The starting design is a nanobody of 116 residues, modelled against the helices and N-terminal loop of a bacteriocin immunity protein from Lactobacillaceae. All structures and effects of edits described here are computational predictions, not measurements.

Target: MTKMEPSETLMQAIHTASQDEKVRSNSELMAILVKSAKQLKSTNNYHQVAADLNKSLQFWGMGHTDGPAAIDTLYQATINDTHGRAYQKLPTGLN

Starting design: QVQLQESGGGLVQPGGSLRLSCAASGDLSDVYSMGWYRQSPGKQRELVATIFTSGNTIHVYSVKGRFTISRENAKNAWYLQMNSLKPEDTGVYYCHAMDWILVESWGQGTQVTVSS

Folding the sequences together gives this model.
């Protein structure tokens, strides 16, 4: 199995969240995701992108207690840095 | 904008093989991922395999070892080689591309039927 780079893993998590029907139909969430994807392309500084995305999702979530589960999954991905382990599984089962 | 066209679908017996092709046109300079999805009757469309611009690939567990995604940069094309086909692989297969601003492009779909 080819190990993905951390920035590719973050981008795949963003991509996965963007495919959720409730996320795709929410223009505010899609704007957050597009901004993060653009940042990841321009700097490849995935730590900063993950931190910024984490903050944006946290702020969004404060007003949406029953938001899409896909956002919770993406949120966890933004705080799950490698602590000696690579991501084992993306929310949609991509490995 | 990117336009995608699938080919290579058809009817095949269990254990057989098919090769799907996706021809892409338009400006692919911002494309990040190229892939294949499938939709079986009564189910949601699901990822089958993705190849990234880095050359790295992902295959979902149910097709790993049987399906191989590949790409041909000079022809703006990517392929899904499907071996050891099972009835469970029956469905409509879509080629897919996504760019860095999360704009998706989908083909129209090609039917793959695995039946005796």

Residues are numbered sequentially along each chain, not by an antibody scheme. The binder's CDR3 lies against the target's helices: Met98 meets His15, Trp100 meets Met11, Leu40 and Lys41, Ile101 meets Val34 and Lys38, and Leu102 sits among Ile14, Leu33, Val34 and Ala37. The binder's Glu104 and framework Tyr37 hydrogen-bond to target Gln19.

In CDR1, Asp30 forms a salt bridge with target Lys41, and Tyr32 rests on target Met11. In CDR2, Phe52 and Ile58 cover target Met4, while Ser54 and Asn56 hydrogen-bond to target Glu8. Every edit is made to the binder, on the best design so far, called the current lead.

## Variant 1: L102Y

Problem: How does L102Y change predicted affinity?

Solution: It falls, and the binder can no longer be placed reliably. Leu102 fits among the target's nonpolar Ile14, Leu33, Val34 and Ala37, where a rigid, hydroxyl-tipped ring is probably too bulky. The starting design remains the lead.

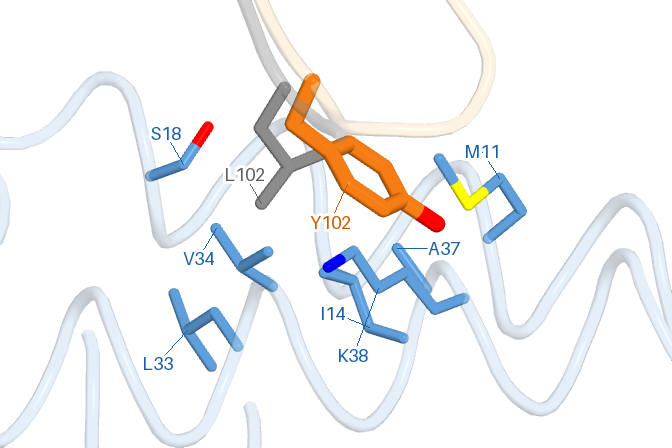
L102Y laid onto the earlier pose near target Ile14, Leu33, Val34 and Ala37, with the old side chain gray, the new one orange and target residues blue. These views use one predicted model apiece and draw its polar contacts as dashes; only those that persist from model to model count as bonds in the text.

## Variant 2: F52T

Problem: Does F52T reduce the binder's predicted hold on the target?

Solution: Yes, the hold is reduced, and the model finds no convincing arrangement. Phe52 in CDR2 lies against target Met4 and Gln12, a span that small, polar threonine presumably cannot cover. Phe52 stays.

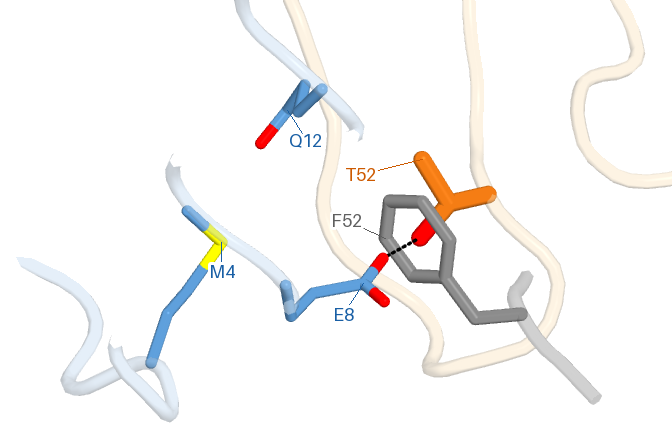
F52T beside target Met4, Glu8 and Gln12.

## Variant 3: Y32F/I58N/E104D

Problem: In which direction does Y32F/I58N/E104D push predicted binding?

Solution: Upward, making this the current lead. Phe32 keeps target Met11 and adds Glu8, while Asn58 touches target Met4 as isoleucine did. The shorter Asp104 trades a hydrogen bond to target Gln19 for one to His15 and a salt bridge with Arg24. The binder's Tyr37 also loses its bond to Gln19. The new charge pair may help, but no single edit can be credited.

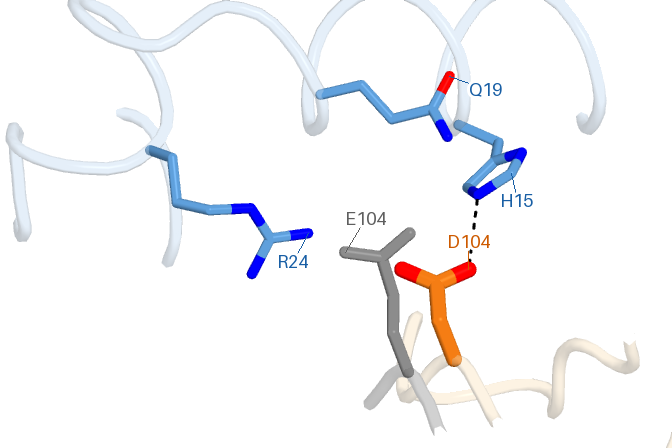
E104D with target His15, Gln19 and Arg24.

## Variant 4: V31I/T53R

Problem: Which way does predicted affinity move with V31I/T53R?

Solution: Upward, and both edits join the current lead. Neither position 31 in CDR1 nor position 53 in CDR2 touches the target consistently, before or after, so the contacts do not explain the gain.

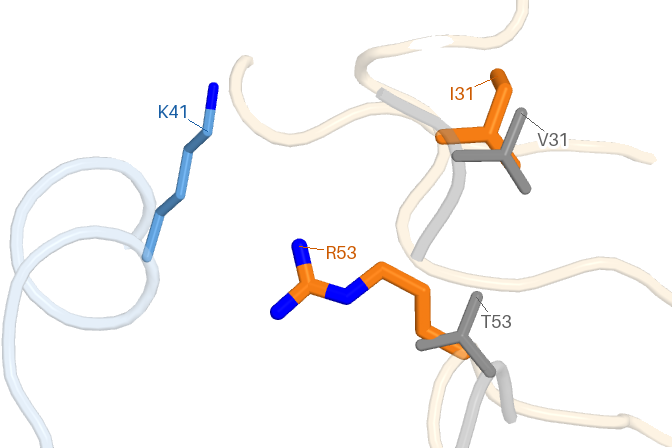
V31I and T53R, shown with target Lys41.

## Variant 5: T57V

Problem: Is T57V predicted to gain or lose affinity against the current lead?

Solution: Neither; it is roughly conserved. Thr57 in CDR2 only grazes target Thr2 and Met4, and the similarly shaped valine settles against Thr2. Swapping hydroxyl for methyl seems to matter little at this edge, and Thr57 stays.

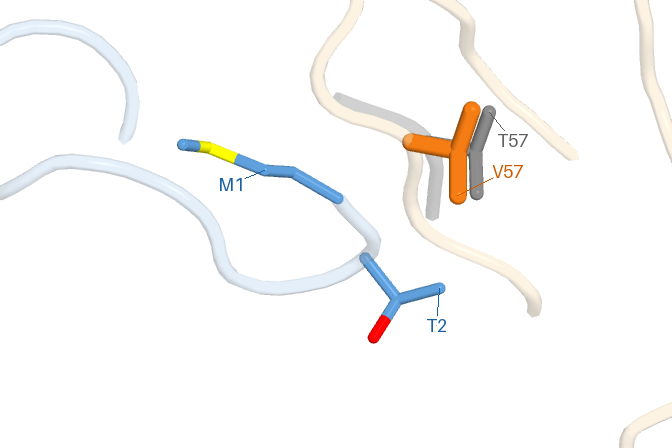
T57V near target Met1 and Thr2.

## Variant 6: F32E/W100Y

Problem: What happens to predicted affinity with F32E/W100Y?

Solution: It falls, and both edits are dropped. Glu32 leaves target Glu8 and Met11 to pair with Lys41, while the binder's Asp30 loses its own bridge to that lysine. Tyr100 keeps target Lys41 and adds Lys38, but gives up Met11 and Leu40.

The binder's Phe52 picks up target Met11, and Thr50 and Phe52 reach target Gln12, but Asp104 loses its bond to His15. Exchanging one salt bridge for another plausibly fails to repay the lost nonpolar contact, though the two edits are not separated here.

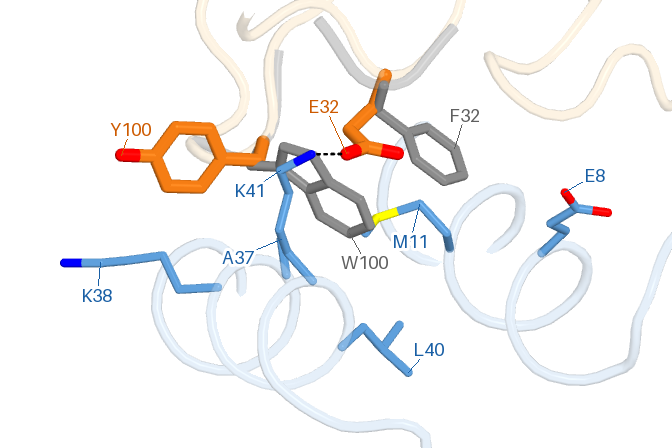
F32E and W100Y among target Glu8, Met11, Lys38, Leu40 and Lys41.

## Variant 7: L102Y

Problem: Does L102Y, made on the current lead, weaken the predicted hold?

Solution: Yes, sharply, and no dependable binding mode emerges. Leu102 now touches target His15 as well as Ile14, Leu33, Val34 and Ala37. The edits elsewhere have apparently made no room for a ring, so leucine stays.

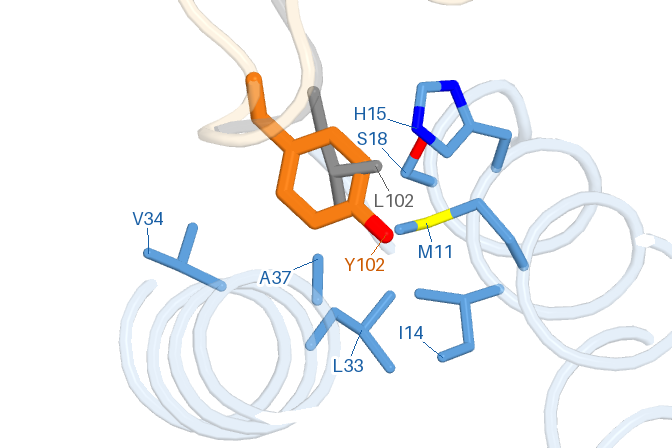
L102Y among target Ile14, His15, Leu33, Val34 and Ala37.

## Variant 8: F32L

Problem: Where does F32L push predicted binding?

Solution: Steeply downward, leaving the binder's placement uncertain. Phe32 lies against target Glu8 and Met11. Leucine is also nonpolar, so the drop suggests that the ring's reach or flat face matters. Phe32 is retained.

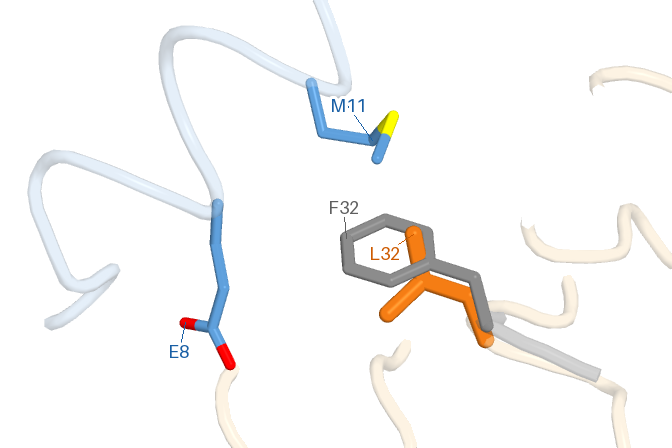
F32L beside target Glu8 and Met11.

## Variant 9: L102I

Problem: In which direction does predicted affinity move with L102I?

Solution: Downward. Ile102 keeps target Leu33, Val34 and Ala37 but loses Ile14 and His15. Isoleucine matches leucine in size but branches nearer the backbone, which probably stops it from reaching both sides of the pocket. The lead is unchanged.

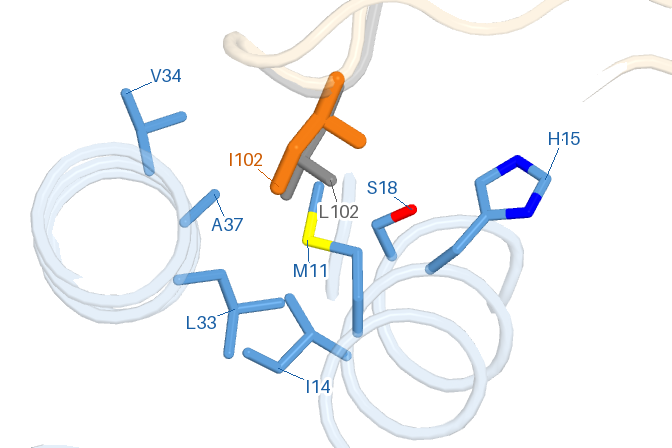
L102I among target Ile14, His15, Leu33, Val34 and Ala37.

## Variant 10: H96T/L102S

Problem: Compared with the current lead, does H96T/L102S gain or lose predicted affinity?

Solution: It loses heavily, and the model cannot settle on a complex. His96 in CDR3 only brushes target His15, whereas Leu102 fills the nonpolar pocket. Small, polar serine would leave that space largely empty, making it the likelier cause, although neither edit is tested alone. Both are discarded.

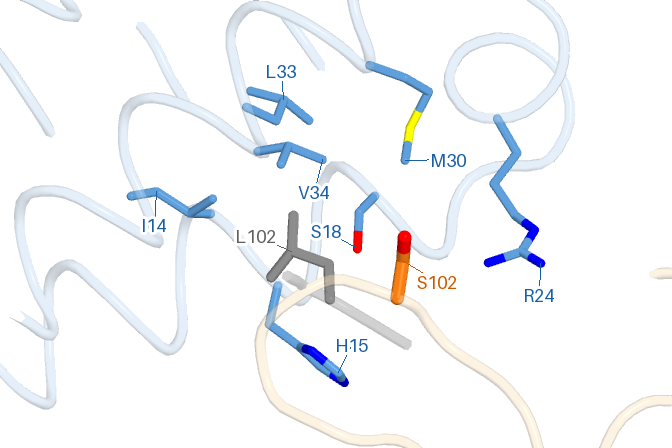
L102S near target Ile14, His15, Leu33 and Val34.

## Variant 11: D104M

Problem: How does predicted affinity respond to D104M?

Solution: It falls. Met104 rests against target Gln19 and Arg24, but cannot reproduce aspartate's salt bridge with Arg24 or its hydrogen bond to His15. New contacts from the binder's Tyr37, Thr50 and His96, to target Gln19, Gln12 and His15 respectively, do not compensate. This polar patch seems to suit an acid, and Asp104 stays.

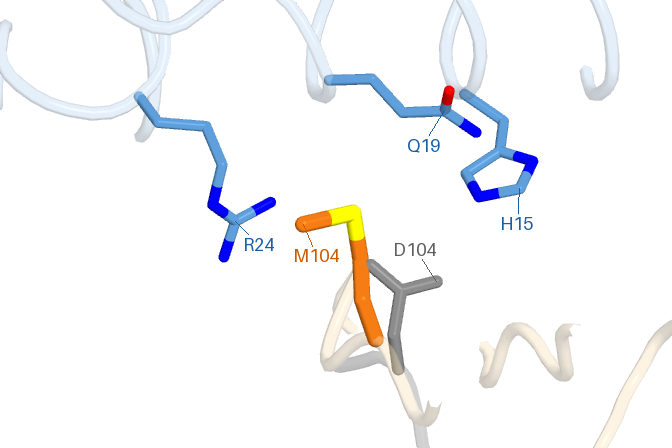
D104M with target His15, Gln19 and Arg24.

## Variant 12: M98L

Problem: Does M98L loosen the predicted hold on the target?

Solution: No, the hold becomes firmer, and this is the new lead. Met98 touches target Met11 and His15. Leu98 keeps only His15, while the binder's Leu102 gains Met11. The more compact, less flexible leucine may let CDR3 seat more snugly.

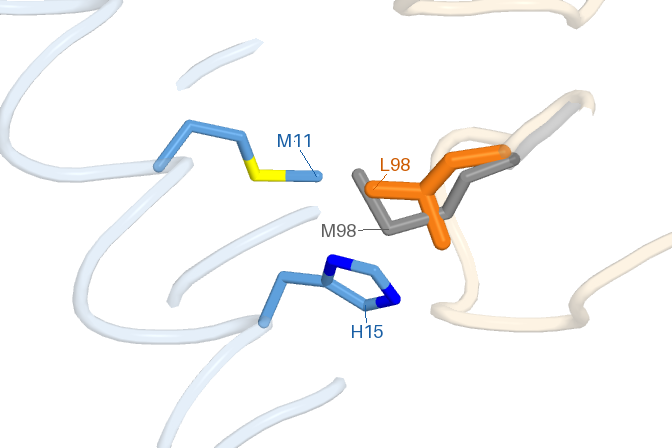
M98L beside target Met11 and His15.

## Variant 13: W100I/L102K

Problem: Which way does W100I/L102K push predicted binding?

Solution: Far downward, with no trustworthy fit to the target. Isoleucine offers less surface than Trp100 to target Met11, Leu40 and Lys41, and Lys102 would bring a charge into the nonpolar pocket. Either could contribute, and neither is kept.

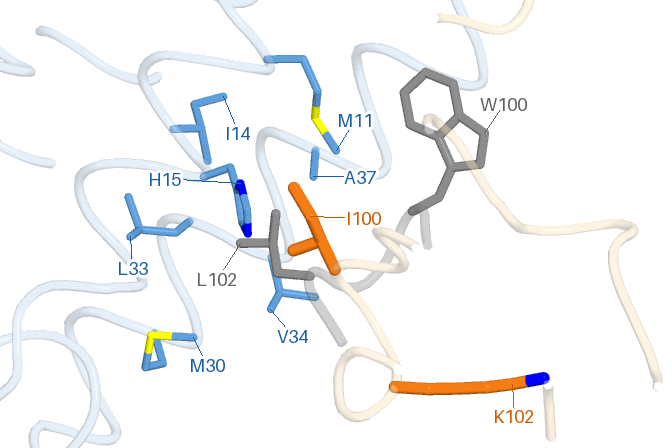
W100I and L102K laid onto the earlier pose near target Met11, Ile14, Leu33, Val34 and Ala37.

## Variant 14: W100Y

Problem: Where does predicted affinity go with W100Y?

Solution: It stays about level, and Trp100 is retained. Tyr100 keeps target Lys41 but loses Met11 and Leu40. The binder's Phe52 gains target Gln12, and Asp104 loses its bridge to Arg24. The contacts do not explain why these losses cost so little. The result does point toward F32E as the main liability in variant 6, although the background differs.

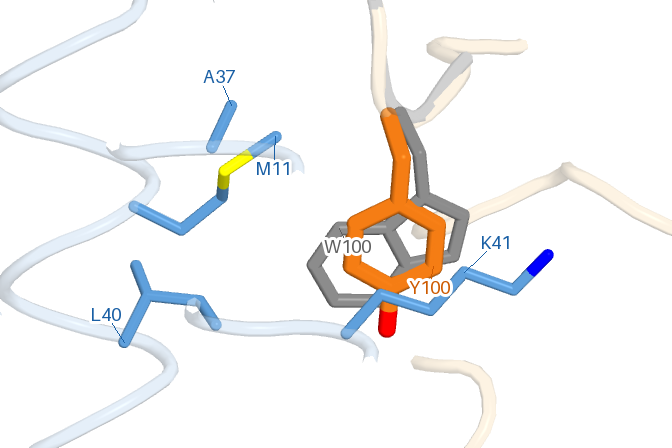
W100Y near target Met11, Leu40 and Lys41.

## Variant 15: N56Y/W100I/D104T

Problem: Is N56Y/W100I/D104T expected to gain or lose affinity relative to the current lead?

Solution: It is expected to lose affinity, and the binder shifts position. Asn56 lies along target Thr2, Lys3 and Met4, hydrogen-bonding to the Lys3 backbone and to Glu8; Tyr56 merely skims Met1 and Gln12. Ile100 keeps target Met11 and Lys41, loses Leu40 and adds a backbone hydrogen bond to His15. Thr104 makes no lasting contact.

The binder's Phe32 and Ser33 find new partners around target Gln12, His15 and Gln19, but Phe52 and Ser54 let go of target Met4 and Glu8. Losing polar anchors in both CDR2 and CDR3 may permit the slide. The edits are dropped.

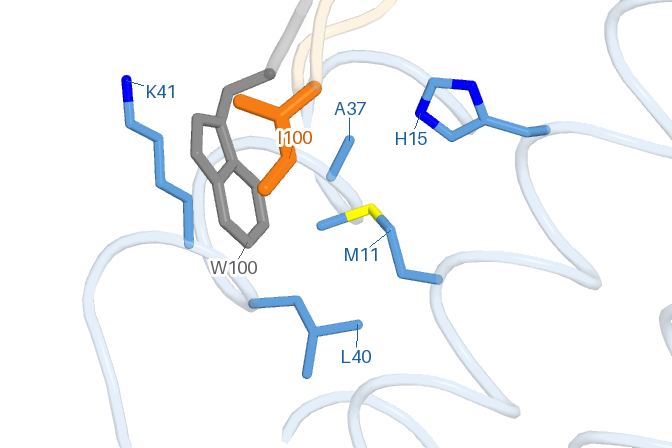
W100I near target Met11, His15, Leu40 and Lys41.

## Variant 16: F32L/N56Y/L98Y

Problem: What change in predicted affinity follows F32L/N56Y/L98Y?

Solution: It falls, so the lead stands. Leu32 keeps target Met11 but loses Glu8. Tyr56 stays along target Thr2, Lys3 and Met4 without asparagine's hydrogen bonds, and the binder's Asn58 leaves Met4.

Tyr98 touches target Met11 and His15 and hydrogen-bonds to Gln12, while the binder's Phe52, Ser54 and Asp104 add contacts with target Gln12, Glu8 and Gln19 respectively. These gains may explain why the drop is milder than for F32L alone, but the individual effects are unresolved.

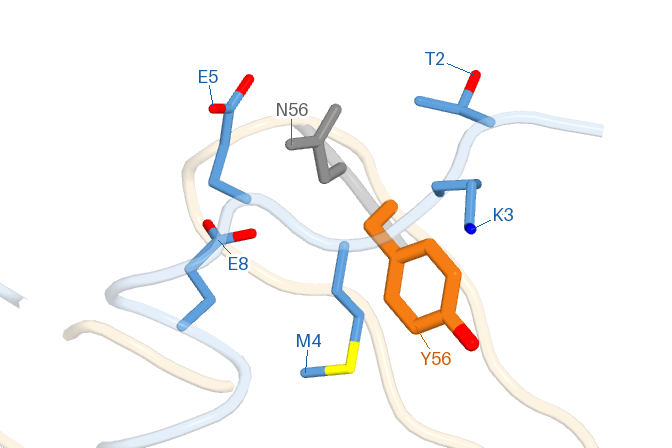
N56Y beside target Thr2, Lys3, Met4 and Glu8.

## The final design

The best design is variant 12, which carries V31I/Y32F/T53R/I58N/M98L/E104D. It is predicted to bind far better than the start, with a confidently modelled interface.

Final design: QVQLQESGGGLVQPGGSLRLSCAASGDLSDIFSMGWYRQSPGKQRELVATIFRSGNTNHVYSVKGRFTISRENAKNAWYLQMNSLKPEDTGVYYCHALDWILVDSWGQGTQVTVSS

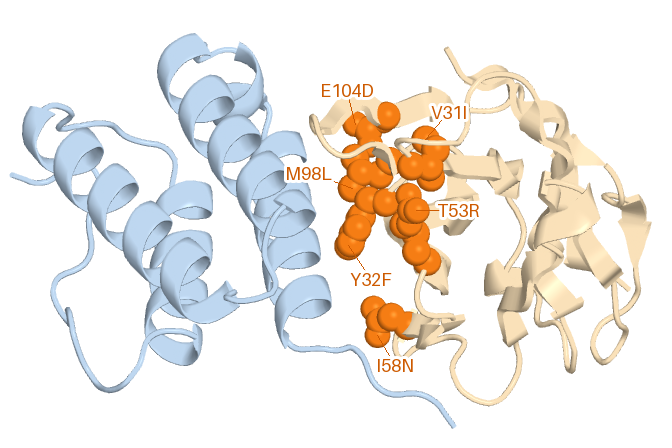
The final complex, with the target pale blue, the binder pale orange and side chains that differ from the start as orange spheres.

## What this target wants

Most clearly, the predictions favor leucine at binder position 102, in the pocket lined by target Met11, Ile14, His15, Leu33, Val34 and Ala37. Beside it, they favor leucine over methionine at 98 and accept tryptophan or tyrosine at 100, against target Lys41. They favor aromatic rings at 32, over target Met11, and at 52, over target Met4.

Around this core, the preferred design has Asp104 facing target His15 and Arg24, and small hydrogen-bonding side chains, Ser54 and Asn56, at target Glu8. The binder's Asp30, Tyr37 and Ile101 also contribute contacts, but are never varied. The benefit of V31I/T53R remains unexplained.

The predictions argue against tyrosine or isoleucine at 102, leucine at 32, threonine at 52 and methionine at 104. Serine or lysine at 102, glutamate at 32 and tyrosine at 56 also look unfavorable, though they appear only alongside other edits.